Scientist: An arginine juts from a helix in the middle of this site on the anti-sigma factor antagonist of an Omnitrophica bacterium. The target is: MSLDIKIIKKRDYVYSAELAGAIDGESYQQLEEELKEIIDEKTKAVILDMGRVDYISSIGIRVVVWAKKQLQKRNATFAMINLQPQIKKVFEMMKILPMVDIFSNMPEADKYIDQIIKDEIAKKNP

The starting antibody Fv is: VH: EVQLVESGGGVVQPGRSLRLSCAASGFTLSDYSMHWVRQAPGKGLEWVAVIYFGDGEKYYADSVKGRFTISRDNSKSTLYLQMNNLRAEDTAVYYCARESMILEGGQWTFTDSFDYWGQGTLVTVSS VL: QSVLTQPPSVSAAPGQKVTISCSGSSSNIGSDDVSWYQQLPGTAPKLLIYDDNKRDSGIPDRFSGSKSGTSATLGITGLQTGDEADYYCGTFEYSKARYVFGGGTKLTVL

Folding the sequences together gives this model.
Amino acid sequence: MSLDIKIIKKRDYVYSAELAGAIDGESYQQLEEELKEIIDEKTKAVILDMGRVDYISSIGIRVVVWAKKQLQKRNATFAMINLQPQIKKVFEMMKILPMVDIFSNMPEADKYIDQIIKDEIAKKNP
Amino acid sequence: EVQLVESGGGVVQPGRSLRLSCAASGFTLSDYSMHWVRQAPGKGLEWVAVIYFGDGEKYYADSVKGRFTISRDNSKSTLYLQMNNLRAEDTAVYYCARESMILEGGQWTFTDSFDYWGQGTLVTVSS
Amino acid sequence: QSVLTQPPSVSAAPGQKVTISCSGSSSNIGSDDVSWYQQLPGTAPKLLIYDDNKRDSGIPDRFSGSKSGTSATLGITGLQTGDEADYYCGTFEYSKARYVFGGGTKLTVL
């Protein structure tokens, strides 16, 4: 199966990745490589748009969890949007589901991320 | 109590086959990714194979691809390594190992590490 | 290439401190979490450190881990004769769906 990935810089240090297809043993490397390019010490947030993802395998799940961990280490936010019901069920059935912030759509994710960034600025400049 | 017990090792001639077993207890086998790791006499650790949790995707070290097959029988709580076309360089102690998952900050996550190991079973490939 | 490099041996006296290095690349240690294992003579390996710097349950705090760039370090303070063992670093290379160990370091407590 193939995976199409479109990276969108939403604003400075905030990215979304629009994914279409399957995240599996044939495509996970592509996803990991693309995410490595946008996750650095300056990154504030990464949003995975899963709206056109119809399959995810165990190695695909590991790449998603890896990305969450890399962002957490940098005090950055990882979010997913538009999970199809069968993908959401896979994450729920995995008792080890990474607790990522999941939103119905991009505007809700943007609002949440904007608030986190504002709160972090306020902590540094009381 | 989590336990892993390997068996099935022995002395075999090059070109022959051997199947290793790893009996698992204290956890549900299919909930965890399971690995085989080997260690040649006097040498370091070498990762051999994984079977992933859930859907059971399998990955192998280049040195064993096409010759070894990892599998499991969840009803028997047993992990297997089928080793075909054995070579002298396959001589090693073979360990089964469980990949760790922990609850951290209220969330389960992978640690990318092996928290439980069996005692190992020796495979000697010699003419 | 993606081989993790450790010194073959290190030694120190009881009560002293020792460090063991593990050098890799941006494709492994630089991107992925490092674990450390202890292997006492004649036994199976035992997990010491995961996630670069976190101790497994029951591991005393005189064992510590750190990572900088493409290099990781295991530190052991208050050395005891029972610490004589082989030590391995390891990491899961997500880019290749494989686990990789370092070559191992023999610790001698003199």

What surrounds that arginine?

Colleague: Numbering sequentially along each chain, it is target R62, salt-bridged to heavy-chain E99 and D112. All structures and outcomes here are model predictions, so experiments might show something different.

Scientist: Light-chain S95 hydrogen-bonds through its backbone to target Q29. Is S95V a gain or a loss for binding?

Colleague: A predicted wash, so the template, our best design so far, stays. Valine only grazes Q29, suggesting that bond matters little.

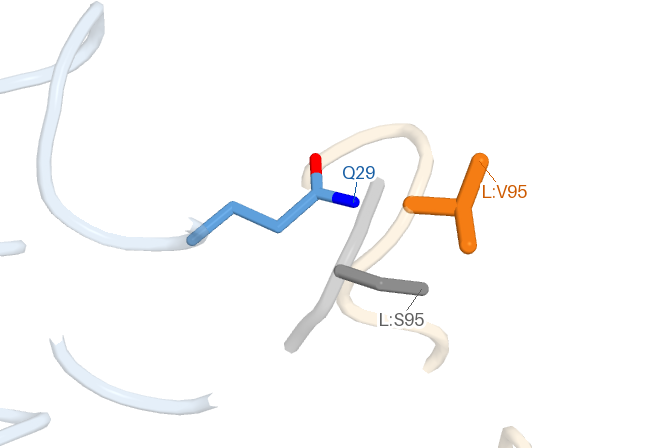
Light-chain S95V near target Q29, with the old binder overlaid on the new pose, the old side chain gray, the new orange and the target blue. Here and below, any dashes link polar atoms that lie close in one sampled model; the text follows the consensus of the predictions, so the two can differ.

Scientist: Light-chain S26 has no steady target contact. Would S26E compromise the binder's hold?

Colleague: The modelled hold stays the same, as does the template. Glutamate merely brushes target K36, probably too lightly to count.

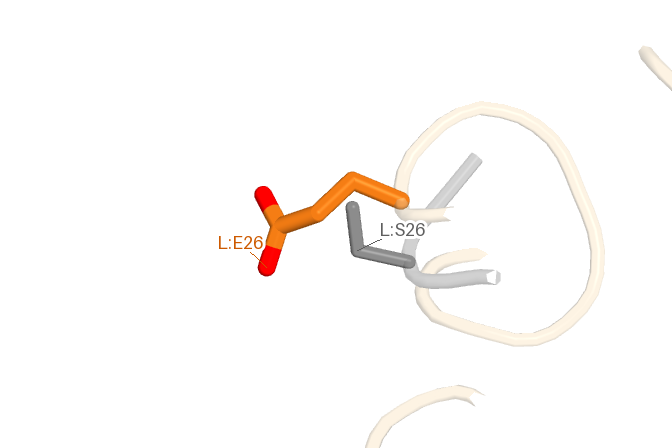
Light-chain S26E, with no target residue close enough to draw.

Scientist: Light-chain S31 hydrogen-bonds to target K36 and, through its backbone, Q70. Is S31P a stronger or weaker candidate?

Colleague: It is predicted to be equivalent and isn't kept. Proline rests against K36, perhaps offsetting the lost bonds.

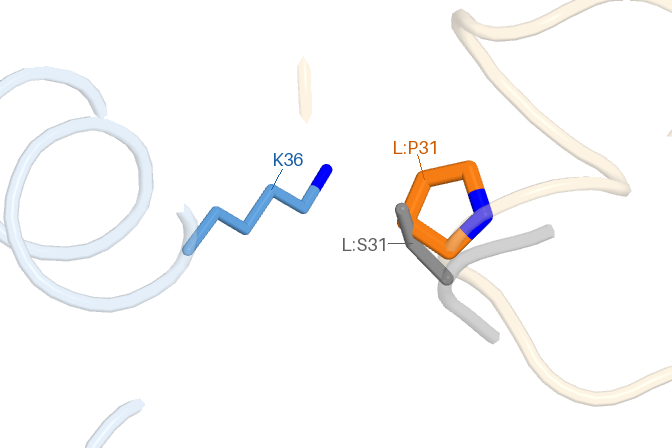
Light-chain S31P beside target K36.

Scientist: Heavy-chain D55 hydrogen-bonds to target S58, and heavy-chain M101 touches target I96. Does D55S+M101L improve binding, or is it a liability?

Colleague: It is computed as neutral, leaving the template unchanged. Neither new residue keeps a steady contact, though the heavy-chain F53 backbone gains a bond to S58, which may compensate.

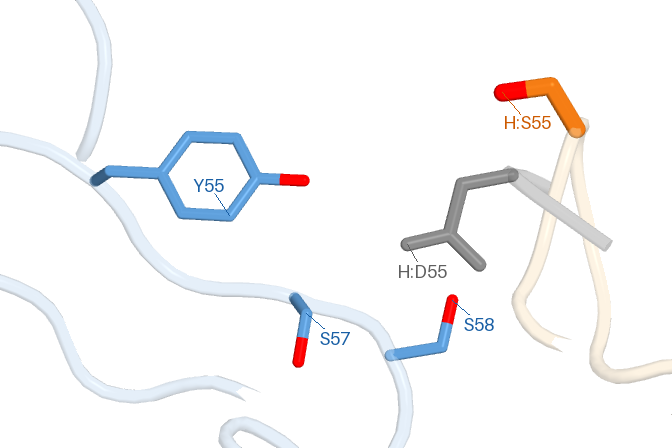
Heavy-chain D55S with target Y55, S57 and S58.

Scientist: Light-chain D32 hydrogen-bonds to target W66 but sits near the like-charged target E32. Is D32N a gain or a loss?

Colleague: Neither, by prediction, so the aspartate stays. Asparagine keeps the bond and removes the charge, suggesting the repulsion costs little.

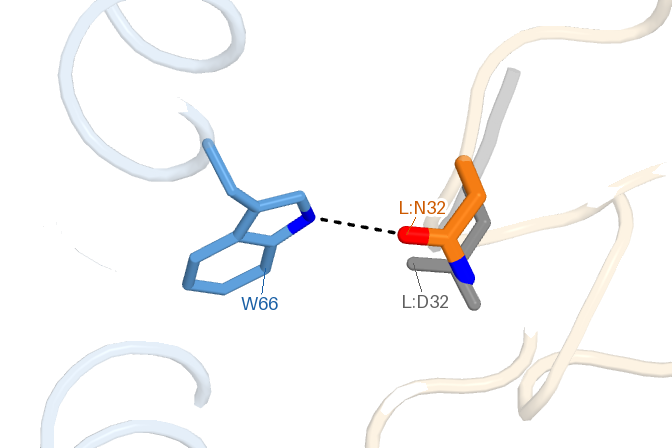
Light-chain D32N beside target W66.

Scientist: Heavy-chain Q107 hydrogen-bonds to target K68, and light-chain D33 forms salt bridges with target K69 and K73. Would heavy-chain Q107Y + light-chain D33Y compromise the hold?

Colleague: Unlikely; the hold is expected to tighten, and this becomes the template. Y107 lies against target L97 and P98. Y33 lies along K69 and K73 and bonds to the K69 backbone, while heavy-chain W108 gains a backbone-to-backbone bond with target K95. The rings plausibly cover nonpolar surface, including the lysines' carbon stems, but this step can't apportion the credit.

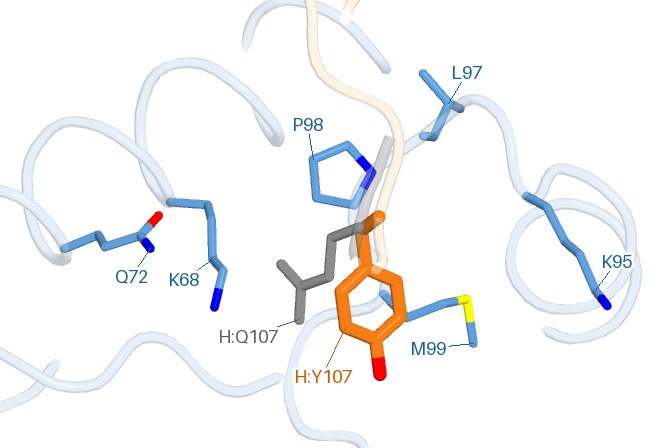
Heavy-chain Q107Y among target K68, Q72, K95, L97, P98 and M99.

Scientist: Heavy-chain F110 contacts target R62 and V65, while light-chain Y94 contacts target E32, R62, V63 and W66. Is F110L+Y94L a stronger or weaker candidate?

Colleague: Stronger, as modelled, and both mutations carry forward. The leucines keep those contacts, with L110 adding target I96 and L94 adding packing against target Y28. Light-chain Y33 also reaches W66. Smaller, branched side chains may fit more snugly around this helix, though neither mutation is assessed alone.

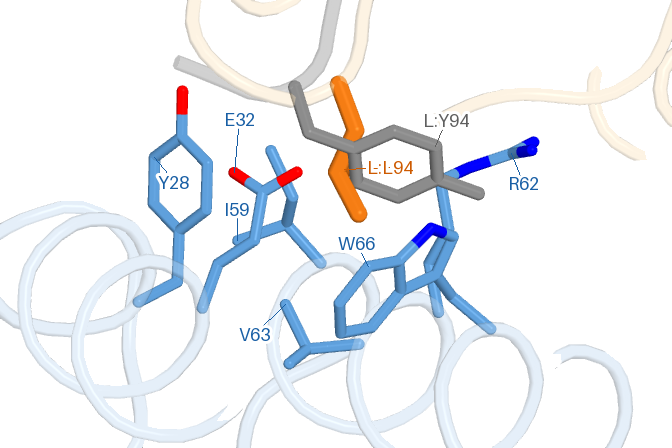
Light-chain Y94L with target Y28, E32, I59, R62, V63 and W66.

Scientist: Light-chain Y33 now touches target W66, K69, Q70 and K73, and light-chain D51 salt-bridges to K69. Does Y33P+D51R improve binding, or is it a liability?

Colleague: It's a large predicted liability, and the template stands. No reliable pose emerges, so there are no new contacts to read. Conceivably proline sacrifices the ring's packing and distorts the loop, while arginine repels the lysines.

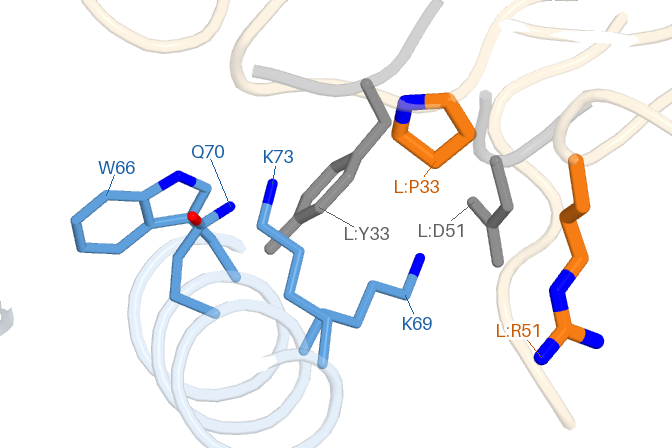
Light-chain Y33P+D51R with target W66, K69, Q70 and K73.

Scientist: Light-chain Y33 also hydrogen-bonds to target Q70 and the backbones of W66 and Q70. Is Y33F a gain or a loss?

Colleague: A predicted gain, making a new template. Phenylalanine sits against target K69 and Q70 without those bonds. The shorter contact list doesn't explain the gain; perhaps the hydroxyl's bonds don't repay the cost of shedding its water.

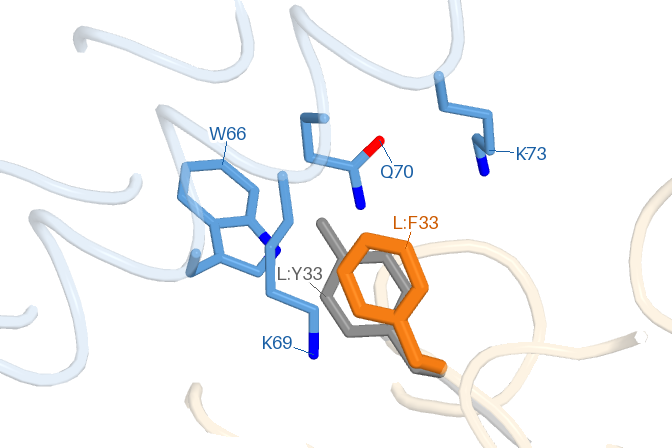
Light-chain Y33F with target W66, K69, Q70 and K73.

Scientist: Heavy-chain S100 makes no lasting target contact, and light-chain F33 leans on target K69 and Q70. Would S100L+F33D compromise the hold?

Colleague: Yes, the computed hold weakens, so neither is kept. Aspartate restores the salt bridges to target K69 and K73, while leucine finds no steady partner. Those bridges may be worth less than the ring, but either mutation could be responsible.

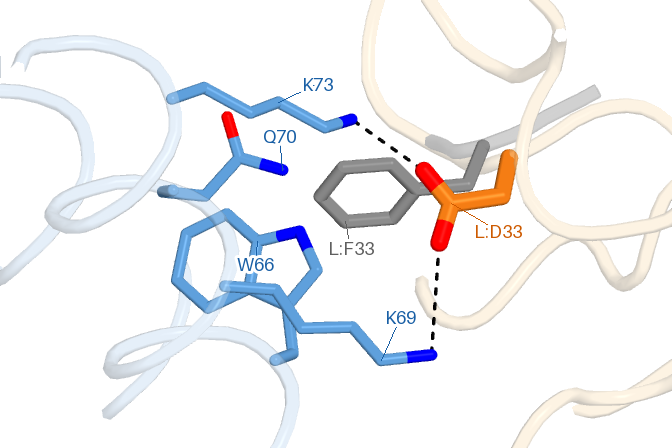
Light-chain F33D with target W66, K69, Q70 and K73.

Scientist: Take heavy-chain S100L alone, replacing that same noncontacting serine. Stronger or weaker?

Colleague: Predicted weaker, so serine stays. Leucine still doesn't engage the target, so contacts offer no explanation; its bulk may disturb CDR-H3. The previous step's loss therefore can't be pinned on the aspartate.

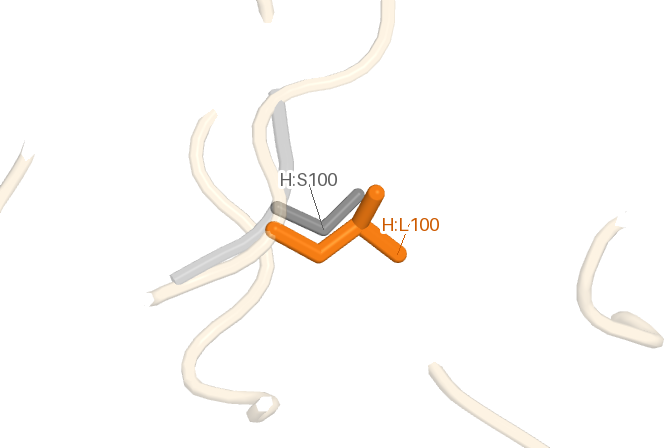
Heavy-chain S100L, with no target residue near enough to show.

Scientist: Heavy-chain L29, in CDR-H1, also lacks a steady target contact. Is L29F an improvement or a liability?

Colleague: Neither in the prediction, and it isn't adopted. Phenylalanine doesn't engage the target either, and small contact shifts around target S58 and I59 seem to balance out.

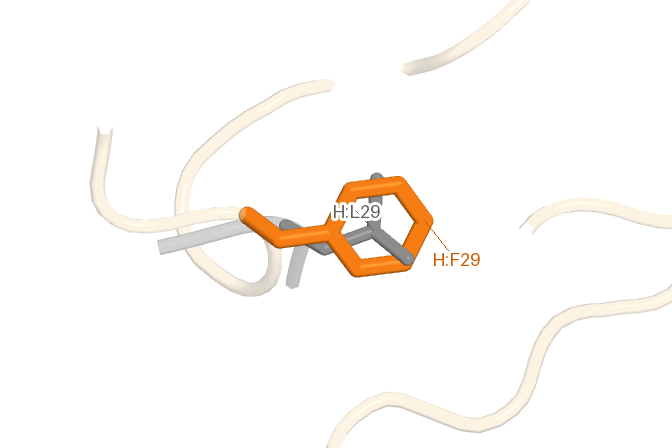
Heavy-chain L29F, with no target residue within drawing distance.

Scientist: Heavy-chain F53 touches target S58, I61 and M94, and the light-chain S95 backbone bonds to target Y28 and Q29. Is F53K+S95L a gain or a loss?

Colleague: A computed wash, so the template holds. Lysine keeps M94 and bonds to S58 through its backbone but loses I61. Leucine adds packing against target Q29 and E33 and a backbone bond to E32. The gains and losses may cancel.

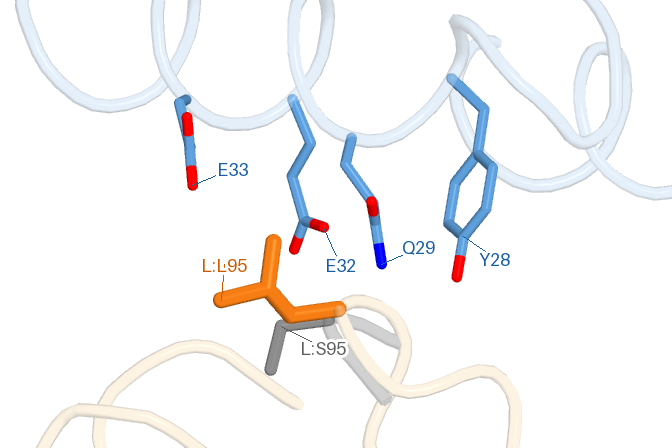
Light-chain S95L with target Y28, Q29, E32 and E33.

Scientist: Heavy-chain D55 bonds to the side chain and backbone of target S58, and light-chain D51 pairs with target K69. Would D55N+D51S compromise the hold?

Colleague: Yes, severely, according to the prediction, and the pair is dropped. Asparagine keeps a bond to S58, but serine loses the salt bridge, and heavy-chain W108 loses its backbone bond to target K95. Since D55S is tolerated in an earlier pair, losing D51 is the likelier cause, though no step isolates it.

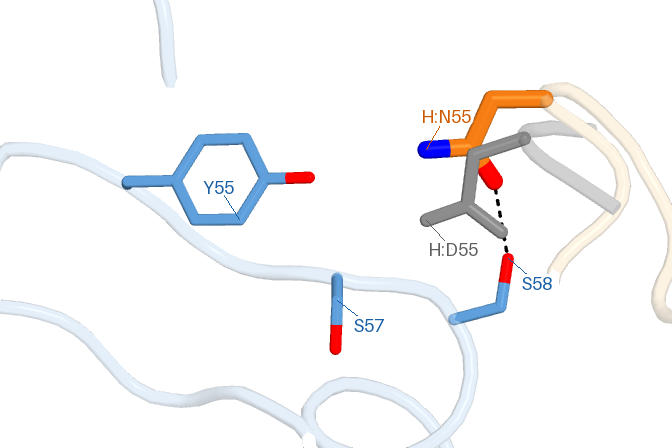
Heavy-chain D55N with target Y55, S57 and S58.

Scientist: Which design comes out best overall?

Colleague: The one carrying heavy-chain Q107Y+F110L and light-chain D33F+Y94L. It is predicted to bind far better than the start, with moderate confidence in its interface. Its sequence is: VH: EVQLVESGGGVVQPGRSLRLSCAASGFTLSDYSMHWVRQAPGKGLEWVAVIYFGDGEKYYADSVKGRFTISRDNSKSTLYLQMNNLRAEDTAVYYCARESMILEGGYWTLTDSFDYWGQGTLVTVSS VL: QSVLTQPPSVSAAPGQKVTISCSGSSSNIGSDFVSWYQQLPGTAPKLLIYDDNKRDSGIPDRFSGSKSGTSATLGITGLQTGDEADYYCGTFELSKARYVFGGGTKLTVL

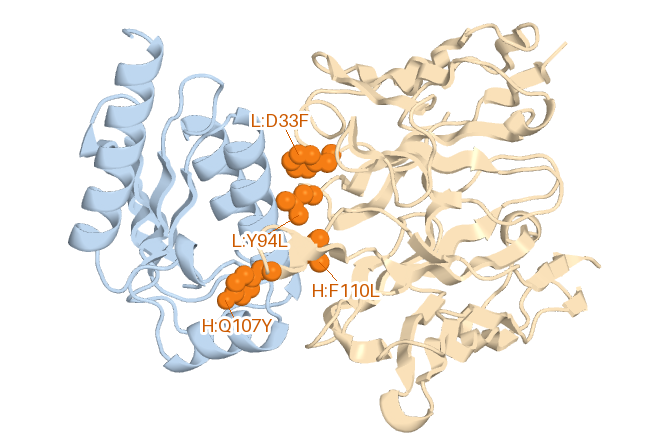
The whole final complex, with the target pale blue, the binder pale orange and side chains that differ from the start as orange spheres.

Scientist: What does this target want from a binder, then?

Colleague: The predictions favor nonpolar packing around a few charge pairs. Heavy-chain E99 and D112 pair with target R62, while CDR-H2 covers target S58 and I59, though no step tests those two acids. Leucines at heavy-chain 110 and light-chain 94 are favored together around R62. So is tyrosine at heavy-chain 107, against target L97 and P98, jointly with a ring at light-chain 33. There, phenylalanine beats tyrosine, and the target K69 it touches appears to want an acid at light-chain 51 as well.

The predictions argue against leucine at heavy-chain 100 and against replacing light-chain D51, a change common to both large losses. The substitutions at light-chain 26, 31, 32 and 95 bring no expected benefit.